A single valine, set on a helix of an HxlR family DNA-binding transcriptional regulator from Actinomycetes, is the landmark of this site. The first two helices of a 69-residue minibinder both rest against it. All structures and binding outcomes here are computational predictions, not measured results.

Target sequence: MGEAHEPRSGCPINAAVEVFGDRWSLLVLRDIIFGGRRYFRELQAGSMEGIASNILADRLKRLVEFGLLTREDVRPGQRARYSLTEPAIQLVPVFAQLGSWGARHRPTSSELRAGAEVLEQGGPALWLELMDELRRSHLGSPPAASSS

Starting binder: SAEAARRNRDAMLRFADELQRFADENPGALDDPRVRNSIEMFKRLIRVGARLLAPEDAELIRRFLRSLQ

Co-folded model of the target and the binder:
Amino acid sequence: MGEAHEPRSGCPINAAVEVFGDRWSLLVLRDIIFGGRRYFRELQAGSMEGIASNILADRLKRLVEFGLLTREDVRPGQRARYSLTEPAIQLVPVFAQLGSWGARHRPTSSELRAGAEVLEQGGPALWLELMDELRRSHLGSPPAASSS
Amino acid sequence: SAEAARRNRDAMLRFADELQRFADENPGALDDPRVRNSIEMFKRLIRVGARLLAPEDAELIRRFLRSLQ
Repeated sequence: MGEAHEPRSGCPINAAVEVFGDRWSLLVLRDIIFGGRRYFRELQAGSMEGIASNILADRLKRLVEFGLLTREDVRPGQRARYSLTEPAIQLVPVFAQLGSWGARHRPTSSELRAGAEVLEQGGPALWLELMDELRRSHLGSPPAASSS
Repeated sequence: SAEAARRNRDAMLRFADELQRFADENPGALDDPRVRNSIEMFKRLIRVGARLLAPEDAELIRRFLRSLQ
């Protein structure tokens, strides 16, 4: 994606908008970050907003091209796992504030609003803990499992 | 701070109450993948958040998570 993707302006908000400024990209990332969905079928079936398969395929491809996701290299017929990159993991505080704004200013369901309150009130301590959890599960091997 | 942790605990307990009420009012809702995605998002959030609470409060949250398949 090199230098061919020059932003329309030097504004950092515009730079983010050029990556996330559609109706689906942040929602796909939401479902991976918070929902733990890492495969195409899970992302499609679990989409609360009803993402169509062609849109999901396009958005996943774009997120990989932008360096927010990596896609497992698999044999044909096998399910490819998507993983967050560090830039994507750093969206956790962004999602916390976006959800807080949505809960305050837009119609939302009470159960999902309650979740946004947990994320907001947990603040930086919760956001850092969540980001560390994501780093372990998406960027590195988890610690050796102990017997159940 | 102790006050921040208490506010976090209370928010998590309100969230647990909302999820229980939703499940009670909607038997079979867990068969819908969209509902499961919502529940899994919140379960993951409060599992992580419980690590920031006093041990008694963390155990209360973990007990709730175990009961909510």

That valine is the target's Val118. Each round edits the parent sequence, meaning the best binder so far.

## Round 1: Met12 to Ala, Glu40 to Arg

The binder's Met12, on helix 1, rests against target Val118, while Glu40, on helix 2, grazes target Phe34 and Gly35. With both edits, the model finds binding far less likely, and the parent sequence stays. No reliable complex emerges, so the smaller side chain and the reversed charge are both suspects.

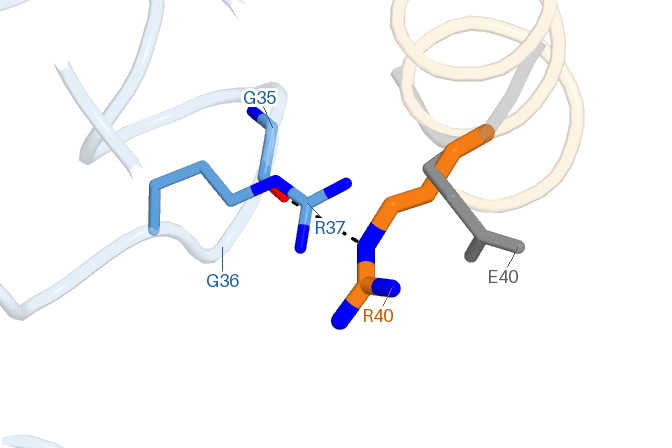
Glu40 to Arg, with the old side chain gray, the new one orange, and target Gly35, Gly36 and Arg37 blue. Throughout, dashed lines are the polar contacts of just the one model drawn; a bond that most other predictions lack is treated as absent in the text.

## Round 2: Phe15 to Asn, Phe42 to Trp

On helix 1, Phe15 covers target Ala114, Gly115 and Val118. Phe42, on helix 2, has no consistent partner. This variant is far less likely to bind, by the model, and is dropped. Its placement is uncertain. Asparagine probably covers that nonpolar patch poorly, though the bulky tryptophan may also contribute.

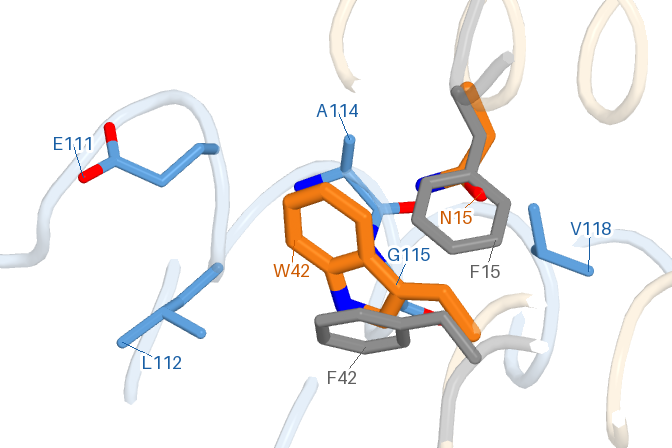
Phe15 to Asn and Phe42 to Trp, with target Glu111, Leu112, Ala114, Gly115 and Val118.

## Round 3: Asn8 to Tyr

Asn8, early in helix 1, only brushes target Val118, Gln121 and Gly122. The edit makes binding far more likely in the model and joins the parent sequence.

Tyr8 lies against target Gln121 and Gly122. Glycine has no side chain, so it plausibly leaves room for a ring to settle on the helix. Nearby, binder Arg7 gains a hydrogen bond to target Gln121, although binder Asn37 loses one to target Asp31.

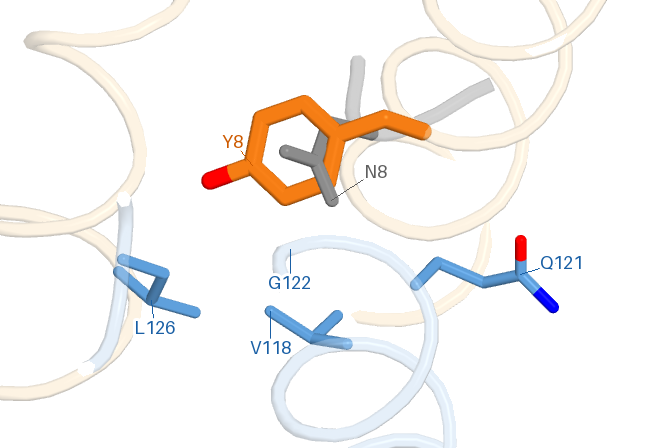
Asn8 to Tyr, with target Val118, Gln121 and Gly122.

## Round 4: Glu18 to Trp

Glu18, on helix 1, hydrogen bonds to target Ser110 and touches Ala114 and the similarly charged Glu111. The model rates the variant much less likely to bind, so it is discarded. Tryptophan keeps only the Glu111 contact, and binder Phe22 loses its own contact there. The hydrogen bond and fit apparently outweigh any relief from charge repulsion.

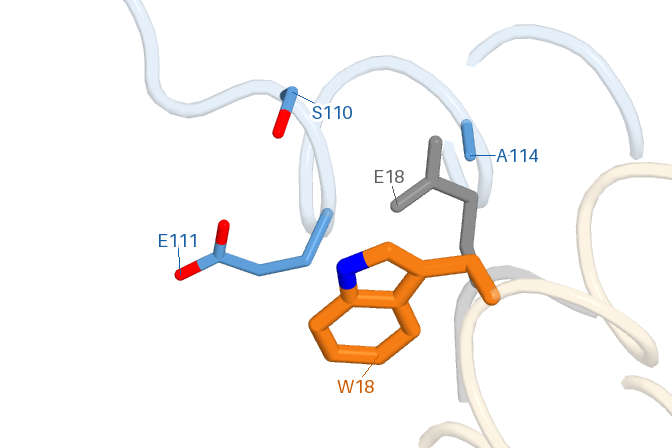
Glu18 to Trp, with target Ser110, Glu111 and Ala114.

## Round 5: Ala11 to Met, Arg34 to Trp

Ala11, on helix 1, nestles among target Glu117, Val118 and Gln121. Arg34, on helix 2, lies along the target from Gly46 to Met48. Predicted binding becomes far less likely, and neither edit is kept. Either replacement could crowd its site, but there is no dependable structure to check.

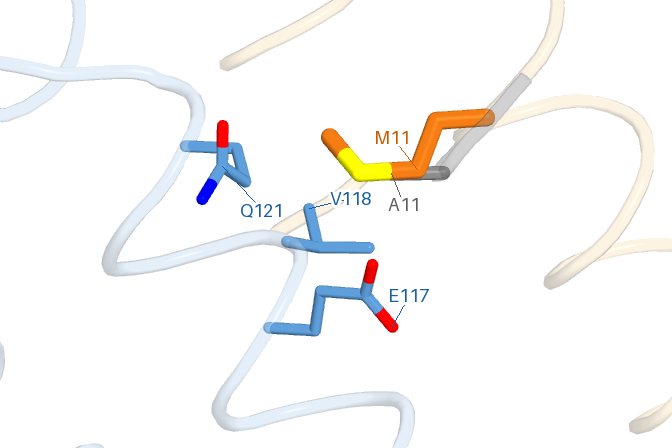
Ala11 to Met, with target Glu117, Val118 and Gln121.

## Round 6: Ala11 to Leu, Arg51 to Ile

Ala11 occupies that same niche, while Arg51, on helix 2, forms salt bridges with target Glu129 and Glu133. By the model, this pair is much less likely to bind, and the parent sequence stands.

Leucine keeps alanine's neighbors, but binder Arg7 and Arg14 lose their polar links to target Gln121 and Glu117. Isoleucine touches Glu129 without a charge to pair with it. Either loss could matter, despite new polar contacts elsewhere.

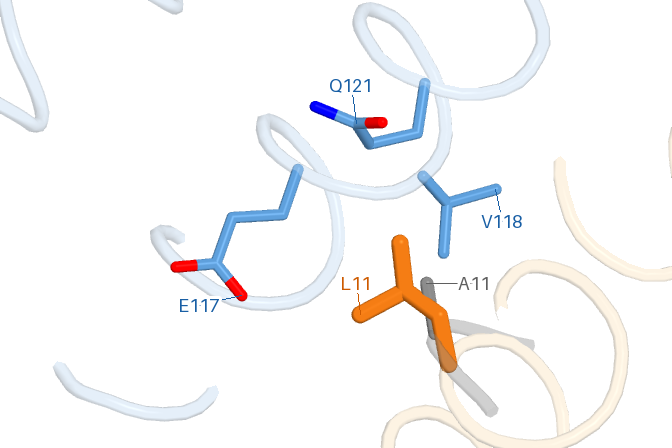
Ala11 to Leu, with target Glu117, Val118 and Gln121.

## Round 7: Ala23 to Ile, Ser38 to Val

Ala23, on helix 1, makes no lasting target contact, and Ser38, on helix 2, skims target Met48. The model judges binding more likely, so both edits carry forward.

Val38 now presses against Met48, a sensible match of nonpolar side chains, while Ile23 stays off the target. Valine offers the more visible explanation, but neither edit is tested alone.

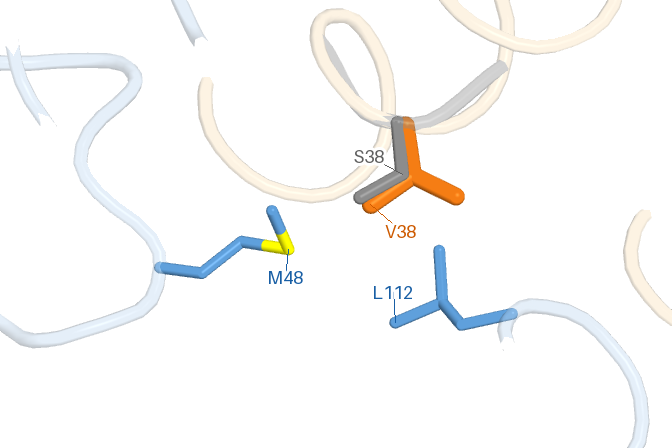
Ser38 to Val, with target Met48 and Leu112.

## Round 8: Arg36 to Gln, Glu40 to Gln

Both helix 2 residues lightly touch target Arg37, and Glu40 also grazes target Phe34 and Gly35. The modelled chance of binding hardly moves, and the edits are left behind. Both glutamines remain peripheral, suggesting that this pair of charges adds little.

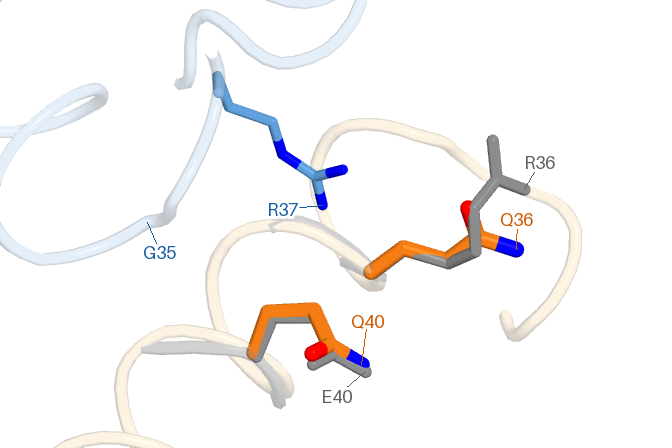
Arg36 to Gln and Glu40 to Gln, with target Gly35 and Arg37.

## Round 9: Phe15 to Gln, Phe42 to Tyr

Phe15 still covers target Ala114, Gly115 and Val118, and Phe42 now leans on target Glu111 and Leu112. Binding is less likely, according to the model, so neither edit survives.

Tyr42 adds hydrogen bonds to the target backbone, but Gln15 loses contact with Gly115. As in round 2, removing the ring at 15 may be costly, though enlarging residue 42 could be too.

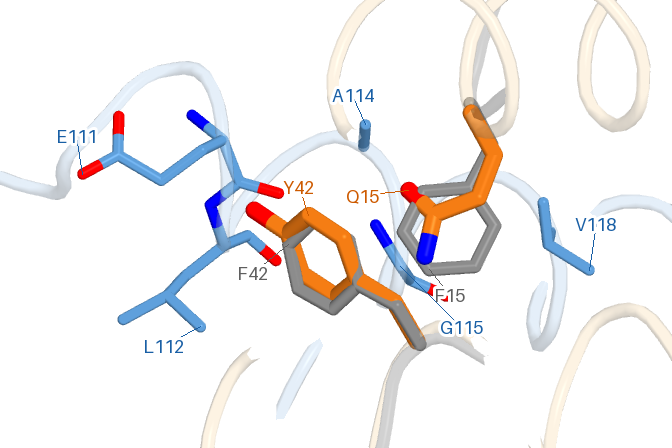
Phe15 to Gln and Phe42 to Tyr, with target Glu111, Leu112, Ala114, Gly115 and Val118.

## Round 10: Arg44 to Trp, Gly49 to Asp

On helix 2, Arg44 brushes target Ile33 through Gly36 and Leu134, while Gly49 just reaches target Leu126. The variant comes out far less likely to bind in the model and is set aside.

Trp44 settles against target Phe34, Leu130, Glu133 and Leu134, which does not explain the drop. Asp49 finds no partner, and its charge may be unwelcome near a leucine.

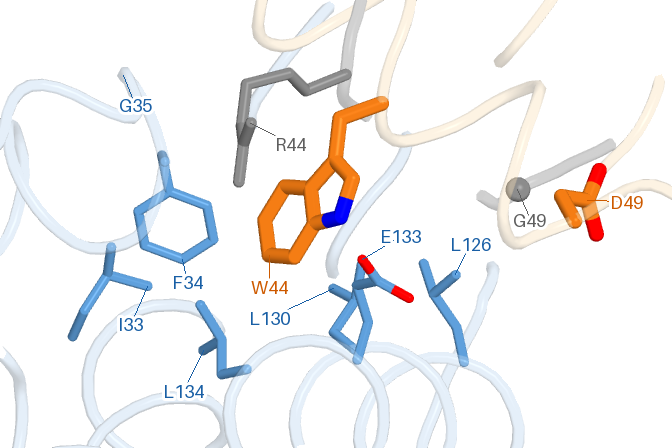
Arg44 to Trp and Gly49 to Asp, with target Phe34, Leu126, Leu130, Glu133 and Leu134.

## Round 11: Glu40 to Gln

The binder's Glu40 sits at the fringe of target Phe34, Gly35 and Arg37. The model sees binding as about equally likely, leaving the parent sequence in place. Glutamine makes the same faint contacts, so the negative charge seems dispensable.

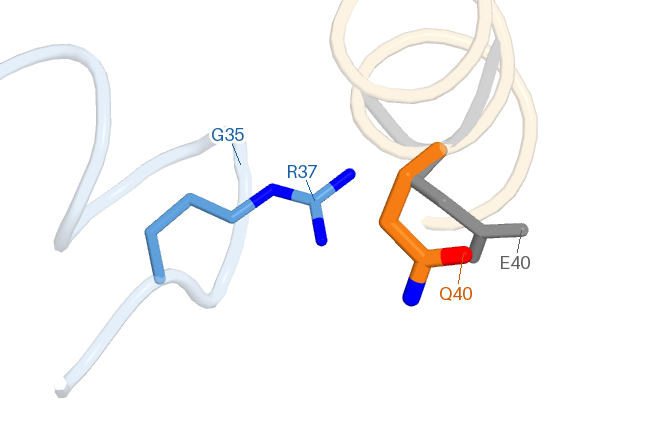
Glu40 to Gln, with target Gly35 and Arg37.

## Round 12: Arg36 to Gln, Arg44 to Thr

These binder arginines make glancing contacts, Arg36 with target Arg37 and Arg44 around target Phe34. The predicted likelihood of binding is essentially unchanged, and the edits are not kept. Thr44 hydrogen bonds to the Phe34 backbone, perhaps offset by lost packing against target Leu112 and Leu130.

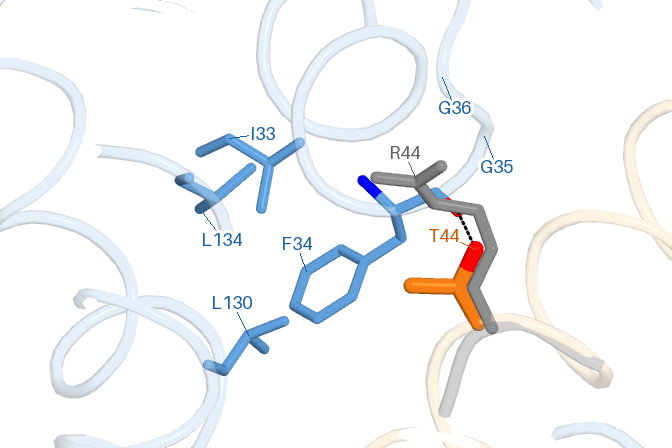
Arg44 to Thr, with target Ile33, Phe34, Gly35 and Gly36.

## Round 13: Arg14 to Pro, Arg44 to Lys

Arg14, within helix 1, forms a salt bridge with target Glu117, while Arg44 hovers near target Phe34. Together the edits make binding far less likely, by the model, and are dropped.

Lys44 hydrogen bonds to the backbone of target Ile33. However, the salt bridge disappears, as does binder Glu18's bond to target Ser110. Proline disrupts helices and is the likelier cause, though it is not isolated here.

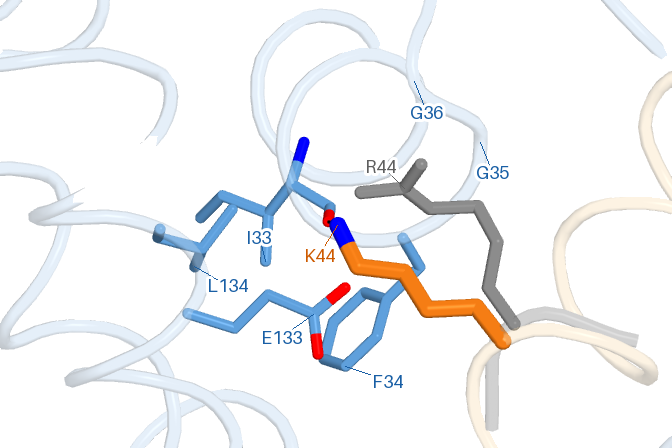
Arg44 to Lys, with target Ile33, Phe34 and Glu133.

## Round 14: Leu45 to Ile

Leu45, on helix 2, contacts target Gly115, Val118, Leu119 and Leu130. The model finds this variant about as likely to bind as the parent sequence, which stays. Isoleucine keeps Val118 and Leu119 and trades the others for target Phe34, apparently an even exchange.

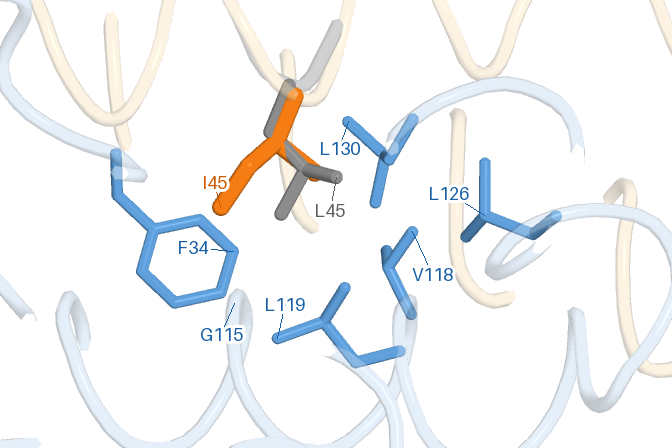
Leu45 to Ile, with target Phe34, Gly115, Val118, Leu119 and Leu130.

## Round 15: Leu13 to Ile

Leu13, on helix 1, has no regular contact with the target. Binding is about as likely as before in the model, and leucine remains. Isoleucine does not engage the target either, consistent with a mild swap away from the interface.

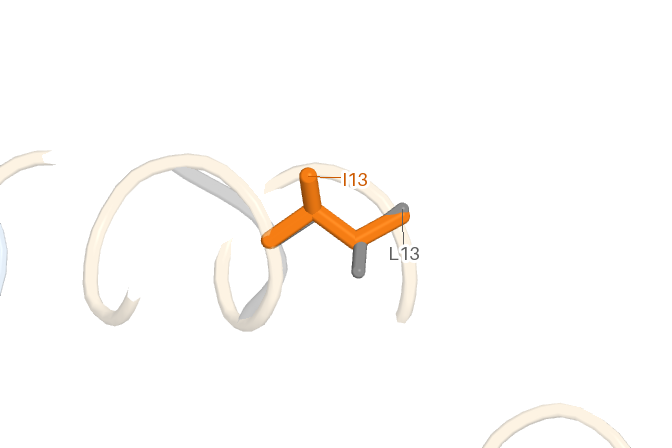
Leu13 to Ile, with no target residue near enough to draw.

## Round 16: Phe42 to Ala, Leu45 to Ile

Phe42 rests on target Glu111 and Leu112, and Leu45 on the patch around target Val118. This design is more likely to bind, by the model, and becomes the parent sequence.

Ala42 no longer holds the target, while Ile45 and binder Arg44 meet target Phe34. Since Ile45 alone is neutral, the gain points to Ala42, at least in this pairing. Less bulk may let the helices seat better, but the contacts do not establish that.

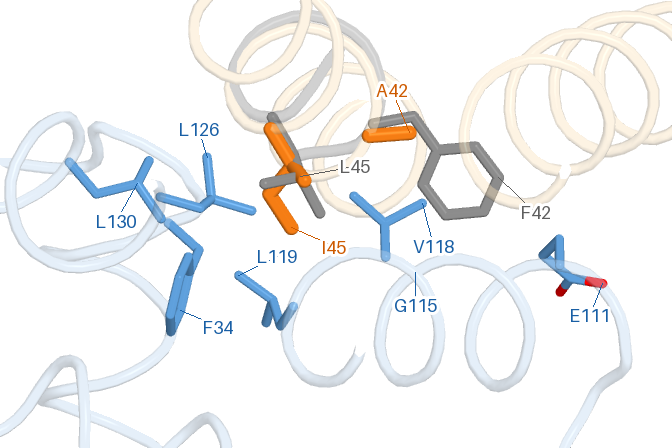
Phe42 to Ala and Leu45 to Ile, with target Phe34, Glu111, Val118 and Leu119.

## What the target wants

The best design comes from round 16 and is far more likely to bind than the start, by the model. It carries Asn8 to Tyr, Ala23 to Ile, Ser38 to Val, Phe42 to Ala and Leu45 to Ile.

Final binder: SAEAARRYRDAMLRFADELQRFIDENPGALDDPRVRNVIEMAKRIIRVGARLLAPEDAELIRRFLRSLQ

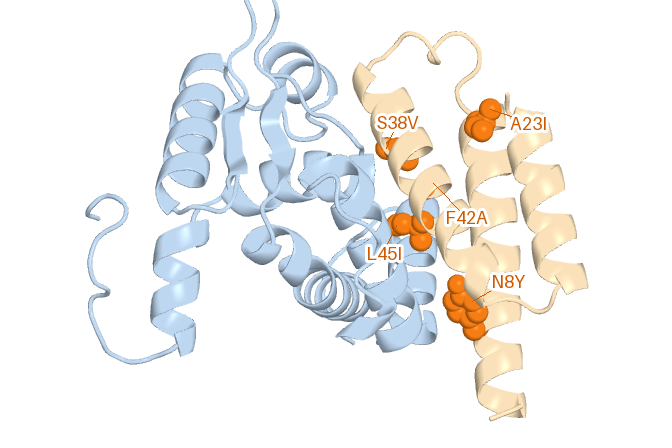
The final complex, with the target pale blue, the binder pale orange and the changed side chains as orange spheres.

On binder helix 1, the predictions favor nonpolar cover around target Val118: aromatic rings at 8 and 15 over the target's glycines, a small residue at 11 and methionine at 12. Polar partners flank that patch, with binder Arg7, Arg14 and Glu18 meeting target Gln121, Glu117 and Ser110.

On helix 2, they favor nonpolar side chains at 38, 41 and 45, facing target Met48, Phe34 and Val118, with a small residue at 42. Binder Arg51 supplies a positive charge for target Glu129 and Glu133, while positions 36, 40 and 44 tolerate the neutral polar replacements tried.

The predictions argue against tryptophan at 18. With less certainty, because these edits come in pairs, they also discourage bulk at 11, proline at 14, polar residues at 15 and aspartate at 49.